The target is a RelE/StbE-family mRNA interferase toxin from Lactobacillaceae, the toxin half of a type II toxin-antitoxin pair. The binder is a minibinder of 64 residues. Both the structures and the verdicts on binding here come from computational prediction; nothing was measured.

Target sequence: MYNIKTTKLFDKRFANLGKYFLLSNDEIKEATEAIKYSIVELQQNGVLPDEYDDHVLEDEPWTGFNEYHVLDDLLVIYYRVDKKKNLRFTTITTHRELRKGNLD

Starting binder sequence: NLSVEEQAEQRFLEEFGEEFLAHYFDIFSAIEDGEDVEEIFPKNPSIQIMAEAYRKILAEVEAQ

This is the structural model for those sequences.
């Protein structure tokens, strides 16, 4: 079983999805439930179902972080510290926001 | 009314901007909890460089 850590940024965005992202009320509900479920699955099993498309990012500045989808363009970024059984949830973001950080 | 950690975080953000904002929060959390950033993030040299900068700033704020 993994321990979960979140950043202040993750917590703020998760609590305020509609303020940070252009989402319908249905999309906010869907994303909220998907994020809650995914954290429990990762905590208990250390892996996600295939529909999340969880994968390791290979480019700076995100090298080694995991990304998975909770909506088509809404992503969770987290980092696995498998030796310590810790999962570190960094942020909720979009592909556009990530690509800005990847252009370097 | 800012804590030492809050002052150091503010100074770091002023110096380095918002380009890597999400990474900064991972760095702040790990260092403030006394964790070994180089052990946690061995695959990310950008985080390791920024962590050393944050340690310096934190030490400077603590010395005030």
């Amino acid at each position: 079983m993994y321990n979960i850590k979140t950043t202040k940024l993750f917590d703020k965005r998760f609590a305020n999805l509609g303020k940070y992202f252009l989402l319908s009320n249905d999309e906010i509900k869907e994303a909220t439930e998907a994020i809650k479920y995914s954290i429990v699955e990762l905590q208990q099993n250390g892996v996600l179902p295939d529909e999340y498309d969880d994968h390791v990012l290979e480019d700076e500045p995100w090298t080694g972080f995991n990304e998975y989808h909770v909506l088509d363009d809404l992503l969770v970024i987290y980092y696995r510290v498998d030796k310590k059984k810790n999962l570190r949830f960094t942020t909720i973001t979009t592909h556009r926001e990530l690509r800005k950080g990847n252009l370097d | 009314n800012l804590s030492v950690e809050e002052q150091a975080e503010q100074r770091f953000l002023e110096e380095f901007g918002e380009e890597f904002l999400a990474h900064y929060f991972d760095i702040f959390s790990a260092i403030e909890d006394g964790e070994d950033v180089e052990e946690i993030f061995p695959k990310n040299p950008s985080i390791q460089i920024m962590a050393e900068a944050y340690r310096k700033i934190l030490a400077e704020v603590e010395a005030q």

The starting design sat against the target mainly through its second helix, the loop after it, and the start of its third helix. On helix 2, H23 covered the target's P61, W62 and F65 and hydrogen-bonded to the backbone of P61, while D26 hydrogen-bonded to T90. D33, at the end of that helix, paired with K5. In the following loop, E35 formed salt bridges with K5 and R88, F41 lay on F65 and Y79, and N44 hydrogen-bonded to the backbone of P61 and T63. On helix 3, P45 and S46 met E60, and I47 met F65. The surface to be matched was therefore mixed: a greasy, aromatic patch around P61, W62, F65 and Y79, bordered by the basic residues K5, K83, K84 and R88.

### Round 1: F20R

The edit replaced F20, in the loop before helix 2, with arginine, and predicted affinity decreased. F20 had rested on the target's P61. With R20 the model gave no placement of the side chain that could be trusted, so its new contacts cannot be read. A likely reason is that a charged side chain is a poorer partner for proline than an aromatic ring. F20 was kept.

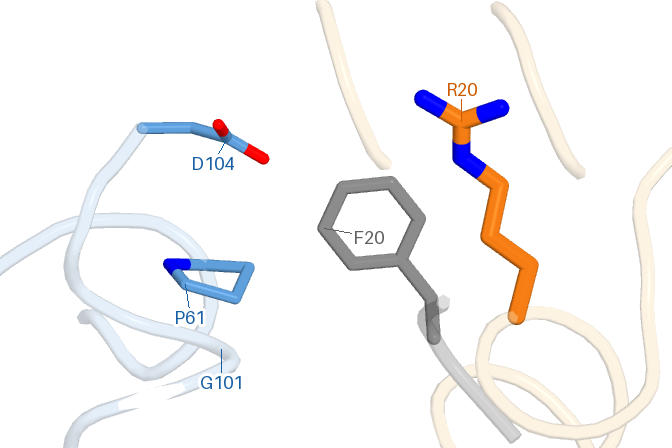
Close-up of F20R, with the old side chain in gray, the new one in orange and the target's P61, G101 and D104 in blue. Dashes in these pictures mark polar contacts in a single prediction; the text follows the consensus of the predictions, so the two can differ.

### Round 2: E35F

The edit put phenylalanine in place of E35, in the loop after helix 2, and is expected to enhance affinity. E35 had made salt bridges with K5 and R88. F35 instead lay against V81, K84, N86 and R88, and the binder shifted on the target. D33 now paired with R88, and I40 reached V81, though E9 and E39 lost their salt bridges with K8 and K84. Probably the broad ring gained more from V81 and the carbon chains of its neighbors than the charge pairs had supplied. E35F was carried forward.

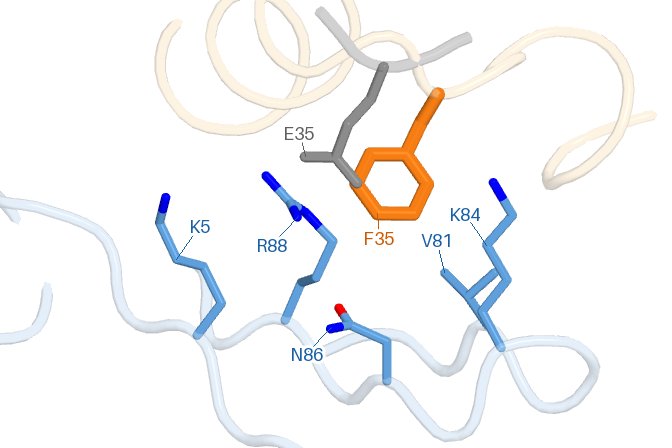
Close-up of E35F beside the target's K5, V81, K84, N86 and R88.

### Round 3: F20N, Y24R, S46T

Three edits came together: F20N in the loop before helix 2, Y24R on helix 2, and S46T at the start of helix 3. The predicted effect was positive. In the shifted pose neither F20 nor Y24 had held a lasting contact; N20 only grazed G101, and R24 touched nothing steadily. S46 had hydrogen-bonded to E60, whereas T46 rested on P61, where its extra methyl group may help. H23 also regained its contact with F65 and its hydrogen bond to the backbone of P61. The gain belongs to the set, since no single edit was isolated. All three were carried forward.

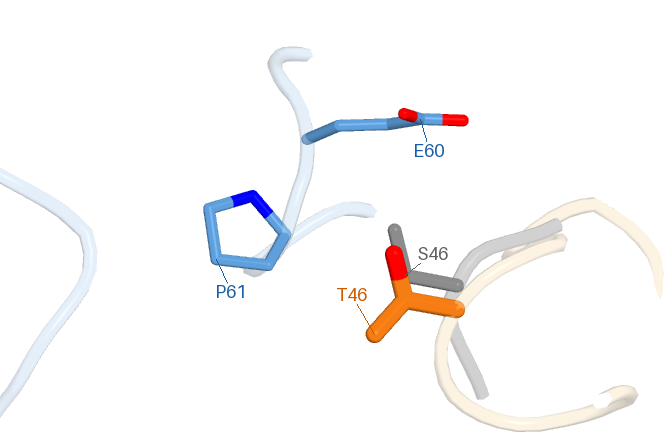
Close-up of S46T beside the target's E60 and P61.

### Round 4: F41Y

The edit added a hydroxyl group to F41, in the loop before helix 3, and predicted affinity decreased by a large margin. F41 had been lying against G64, F65 and Y79. Y41 had no reliable modelled position. The ring itself was retained, so the added polar group is the likely problem, perhaps because this spot has no good place for it. F41 stayed.

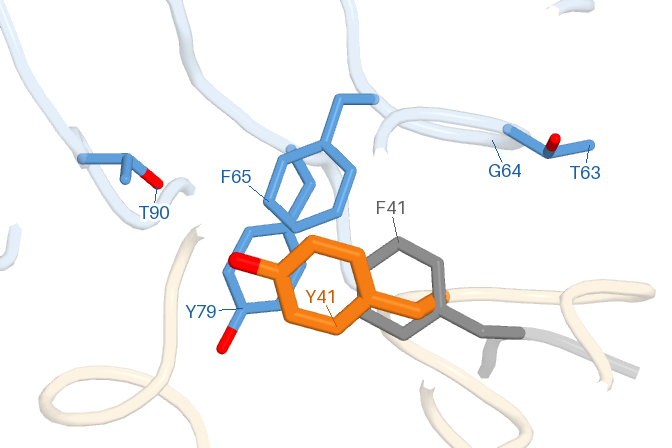
Close-up of F41Y, the variant laid onto the earlier pose, with the target's T63, G64, F65, Y79 and T90.

### Round 5: I47H

The edit exchanged I47, on helix 3, for histidine, and is expected to reduce affinity greatly. I47 had pressed on the target's F65; the position of H47 was too uncertain to interpret. Histidine is more polar than isoleucine, which probably makes it a weaker partner for a phenylalanine ring. I47 was retained.

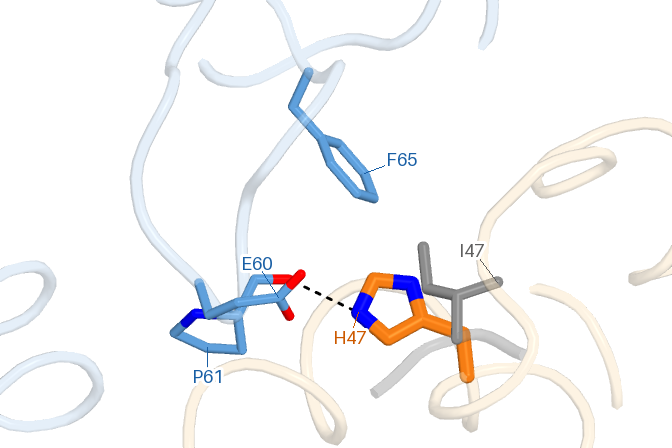
Close-up of I47H beside the target's E60, P61 and F65.

### Round 6: F41Q

The edit placed glutamine at position 41, and the predicted effect was negative. Q41 still touched G64, F65 and Y79, and even gained a hydrogen bond to the backbone of G64. But the pose moved: D26 left T7 and Y79 for a salt bridge with R88, and D33 lost its pairing with K5. Touching the same residues was evidently not enough; a flexible polar chain likely fills an aromatic site less well than a ring. F41 stayed in the best design so far.

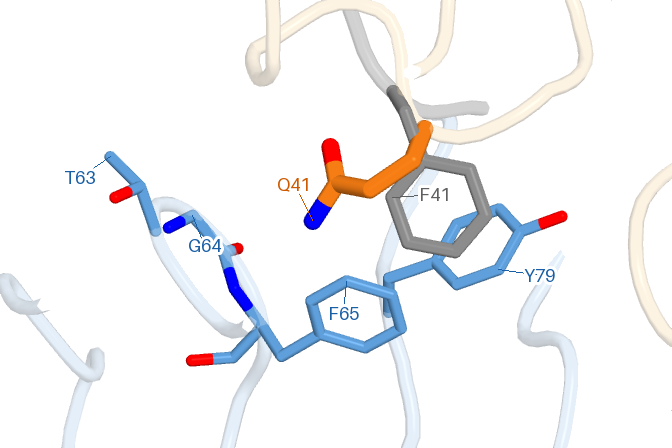
Close-up of F41Q, the old binder laid onto the new pose, with the target's T63, G64, F65 and Y79.

### Round 7: N44Q

The edit lengthened N44, in the loop just before helix 3, by one carbon, and predicted affinity fell sharply. N44's side chain had hydrogen-bonded to the backbone of P61 and T63 while also resting on T63. Q44 could not be placed with confidence. Both residues carry the same amide group, so the extra length is the probable cause. N44 was kept.

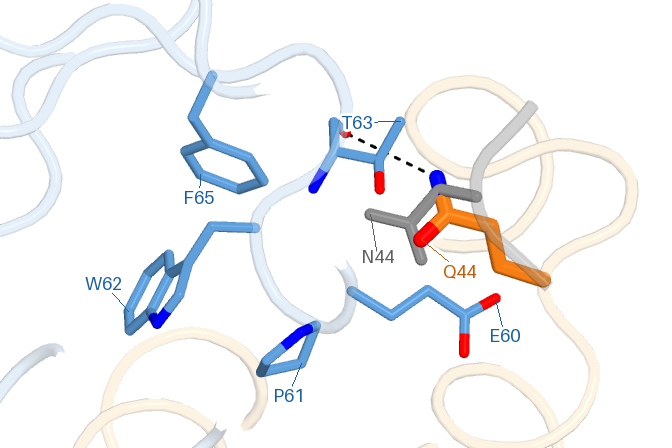
Close-up of N44Q beside the target's E60, P61, W62, T63 and F65.

### Round 8: A22L

The edit enlarged A22, on helix 2, to leucine, with essentially no change in predicted affinity. A22 had touched W62, but L22 held no lasting contact. H23 lost its hold on P61 and W62, while F25 picked up W62 and F65, and I27 picked up F65. These exchanges may have roughly cancelled out. A22 remained.

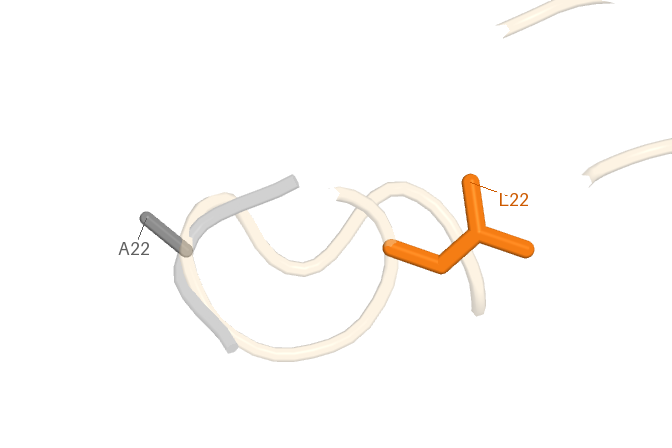
Close-up of A22L, the old binder laid onto the new pose, with no target residue near enough to be drawn.

### Round 9: E19V, F41Y, P45M

Three edits were made at once: E19V in the loop before helix 2, F41Y in the loop before helix 3, and P45M at the start of helix 3. Together they are expected to reduce affinity greatly. E19 had touched nothing steadily, F41 had covered G64, F65 and Y79, and P45 had rested on E60. None of the three replacements had a dependable position. F41Y had given a similarly large drop by itself, so it may account for much of this one, but the shares of E19V and P45M remain unknown. None was adopted.

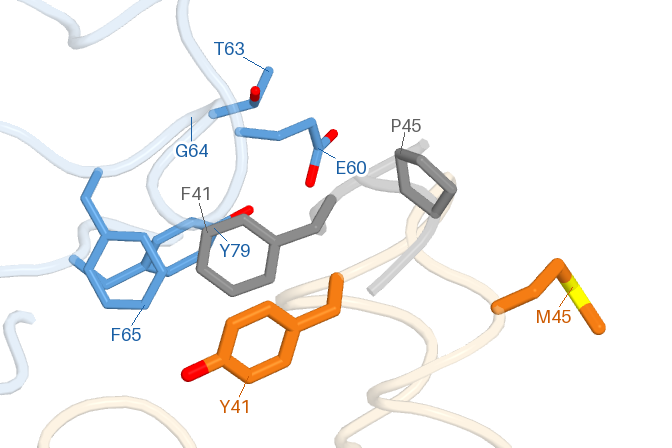
Close-up of F41Y and P45M beside the target's E60, T63, G64, F65 and Y79.

### Round 10: K43R

The edit swapped one basic residue for another at K43, in the loop before helix 3, and predicted affinity held level. K43 had only grazed the target's T63, and R43 did the same. With charge preserved and so little contact at stake, a neutral result is unsurprising. K43 was retained.

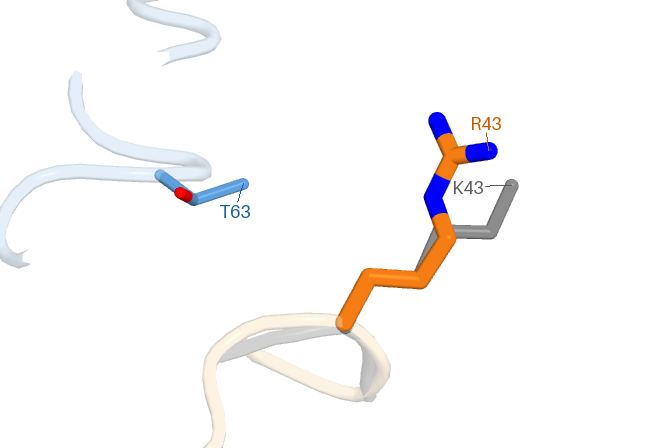
Close-up of K43R beside the target's T63.

### Round 11: A22I

The edit gave A22, on helix 2, a branched side chain, and the predicted effect was neutral. I22 lost the alanine's contact with W62, and neighboring H23 let go of P61 and F65. The contacts alone would suggest a loss, so they do not explain why the prediction held steady. A22 stayed.

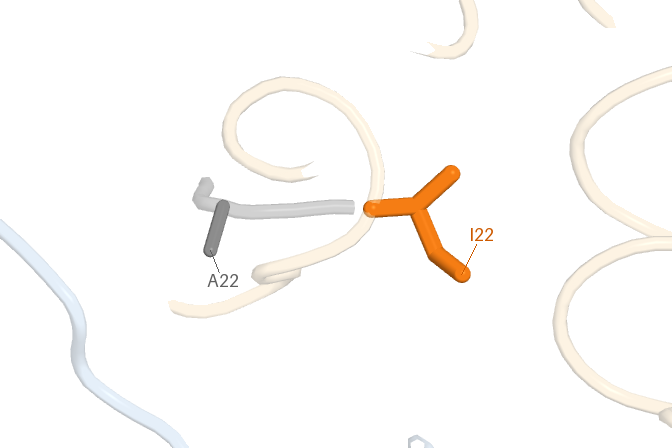
Close-up of A22I, the old binder laid onto the new pose, with no target residue near enough to be drawn.

### Round 12: E19Q

The edit removed the negative charge of E19, in the loop before helix 2, and made no real difference to predicted affinity. Neither E19 nor Q19 kept a steady contact with the target, which probably explains the indifference. E19 was left in place.

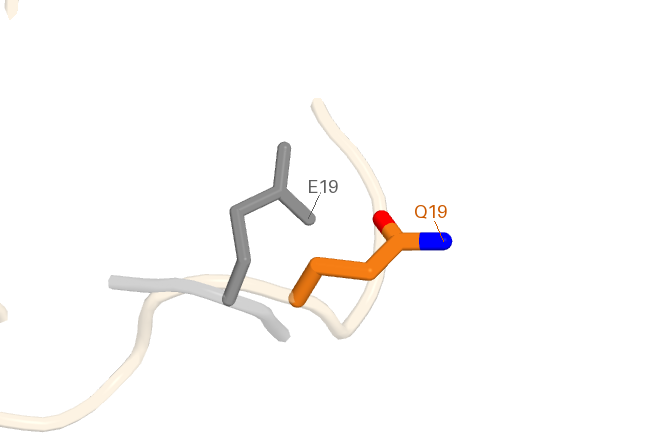
Close-up of E19Q, with no target residue near enough to be drawn.

### Round 13: I27L

The edit traded I27, on helix 2, for its isomer leucine, leaving predicted affinity about where it was. I27 had just reached the target's Y79, and L27 made no lasting contact. So slight a touch was probably worth little. I27 was kept.

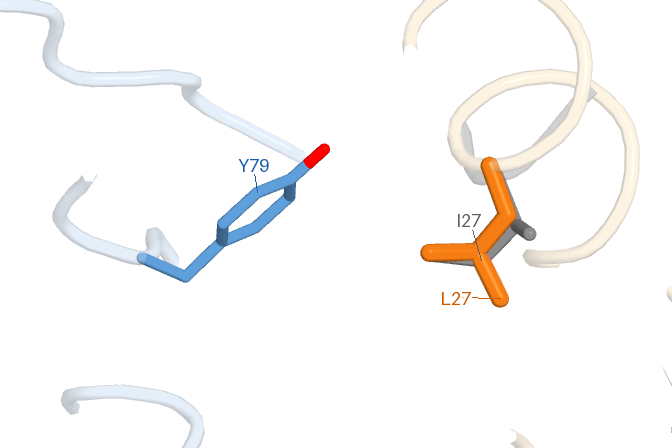
Close-up of I27L beside the target's Y79.

### Round 14: F41L

The edit replaced the ring of F41 with leucine's branched chain, and a large decrease in affinity is predicted. F41 had covered G64, F65 and Y79, whereas L41 had no trustworthy position. Leucine is nonpolar too, so greasiness alone seems insufficient here; the flat aromatic ring probably matters. F41 stayed.

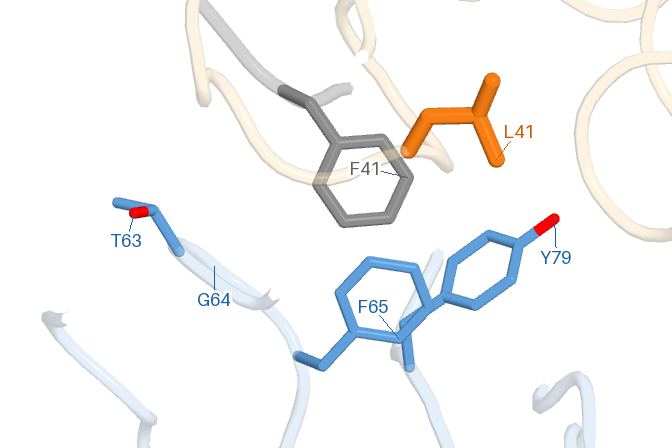
Close-up of F41L, the variant laid onto the earlier pose, with the target's T63, G64, F65 and Y79.

### Round 15: H23L

The edit turned H23, on helix 2, into leucine, and is expected to enhance affinity by a large margin. H23 had lain on P61, W62 and F65 and hydrogen-bonded to the backbone of P61. L23 gave up that bond but kept all three neighbors. N20 also came to rest on P61 and T46 hydrogen-bonded to E60, while D26 lost Y79. A nonpolar side chain likely suits this greasy patch better than a polar ring, even at the price of a hydrogen bond. H23L was carried forward.

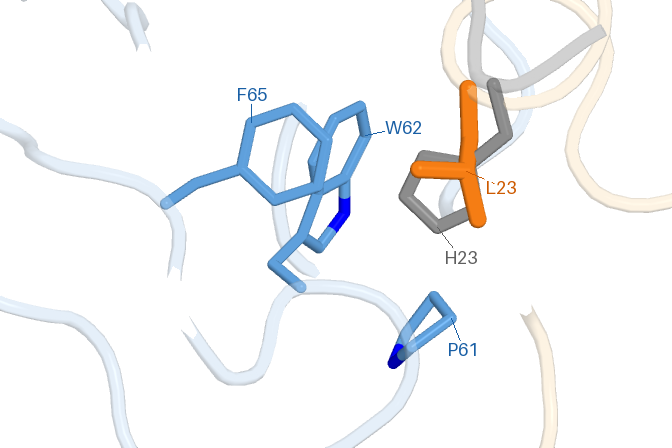
Close-up of H23L beside the target's P61, W62 and F65.

### Round 16: R24E

The edit reversed the charge at position 24, on helix 2, and predicted affinity increased. Neither R24 nor E24 held a steady contact with the target, and N20 even lost its touch on P61. The contacts therefore offer no explanation for the gain. R24E was carried forward.

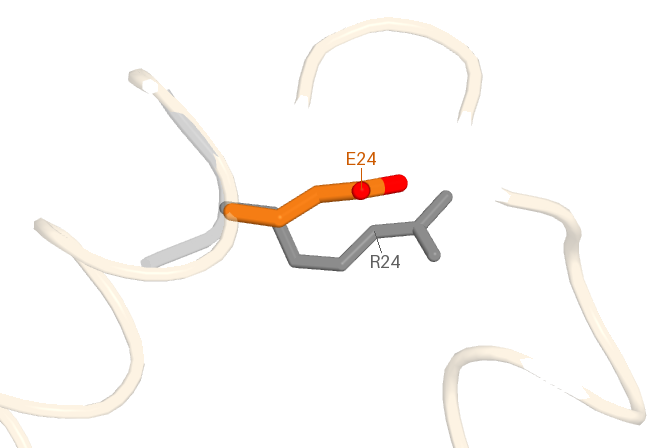
Close-up of R24E, with no target residue near enough to be drawn.

### Round 17: F41V

The edit cut F41 down to valine, and the predicted effect was strongly negative. The phenylalanine had spread over G64, F65 and Y79; V41 had no clear placement. Valine is both smaller and non-aromatic, so it probably cannot cover the same surface. F41 stayed.

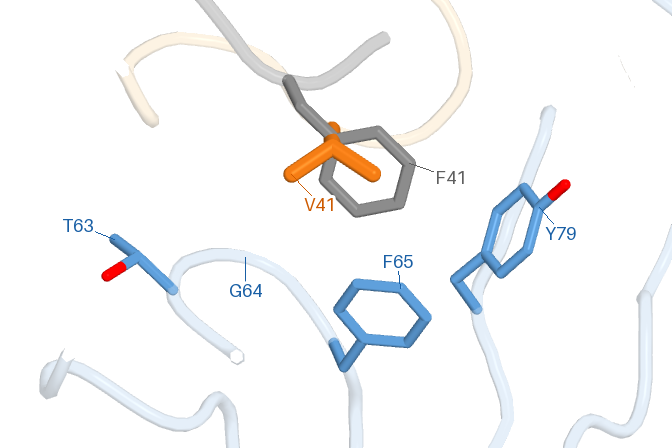
Close-up of F41V, the variant laid onto the earlier pose, with the target's T63, G64, F65 and Y79.

### The final design and its lessons

The best design overall was the one reached with R24E. It differs from the start by F20N, H23L, Y24E, E35F and S46T, and its predicted affinity is far higher than the starting design's.

Final binder sequence: NLSVEEQAEQRFLEEFGEENLALEFDIFSAIEDGFDVEEIFPKNPTIQIMAEAYRKILAEVEAQ

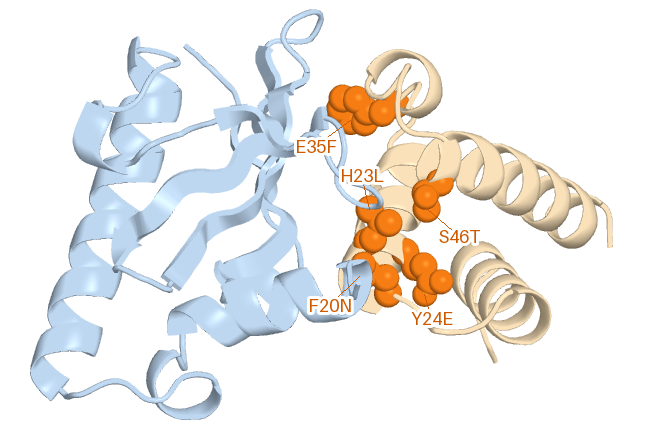
The whole final complex, with the target in pale blue, the binder in pale orange and the side chains that differ from the start as orange spheres.

The predictions favor a binder that meets this target's greasy patch with closely matched nonpolar side chains. Position 41 is the most demanding: it wants phenylalanine against G64, F65 and Y79, since tyrosine, glutamine, leucine and valine were all predicted to be worse. Position 23 favors leucine over histidine against P61, W62 and F65, and position 47 favors isoleucine over histidine against F65.

Position 44 wants asparagine, whose short amide side chain reaches the backbone of P61 and T63; glutamine should be avoided. Position 35 favors phenylalanine over glutamate, even beside K84 and R88. Acidic residues still have a place nearby: in the final model D33 pairs with K5 and R88, E39 pairs with K83, and D26 hydrogen-bonds to T90, though none of these three was itself tested.

Elsewhere the lessons are looser. Arginine at position 20 was unfavorable in the starting design, while asparagine there and threonine at 46 were accepted only as part of a favorable set. Glutamate was preferred to arginine at 24 for reasons the contacts do not show. Positions 19, 22, 27 and 43 tolerated the single edits tried, so they offer little leverage by those routes. Above all, a hydrogen bond or a preserved set of contacts did not guarantee a better prediction: the fit and character of the side chain mattered too.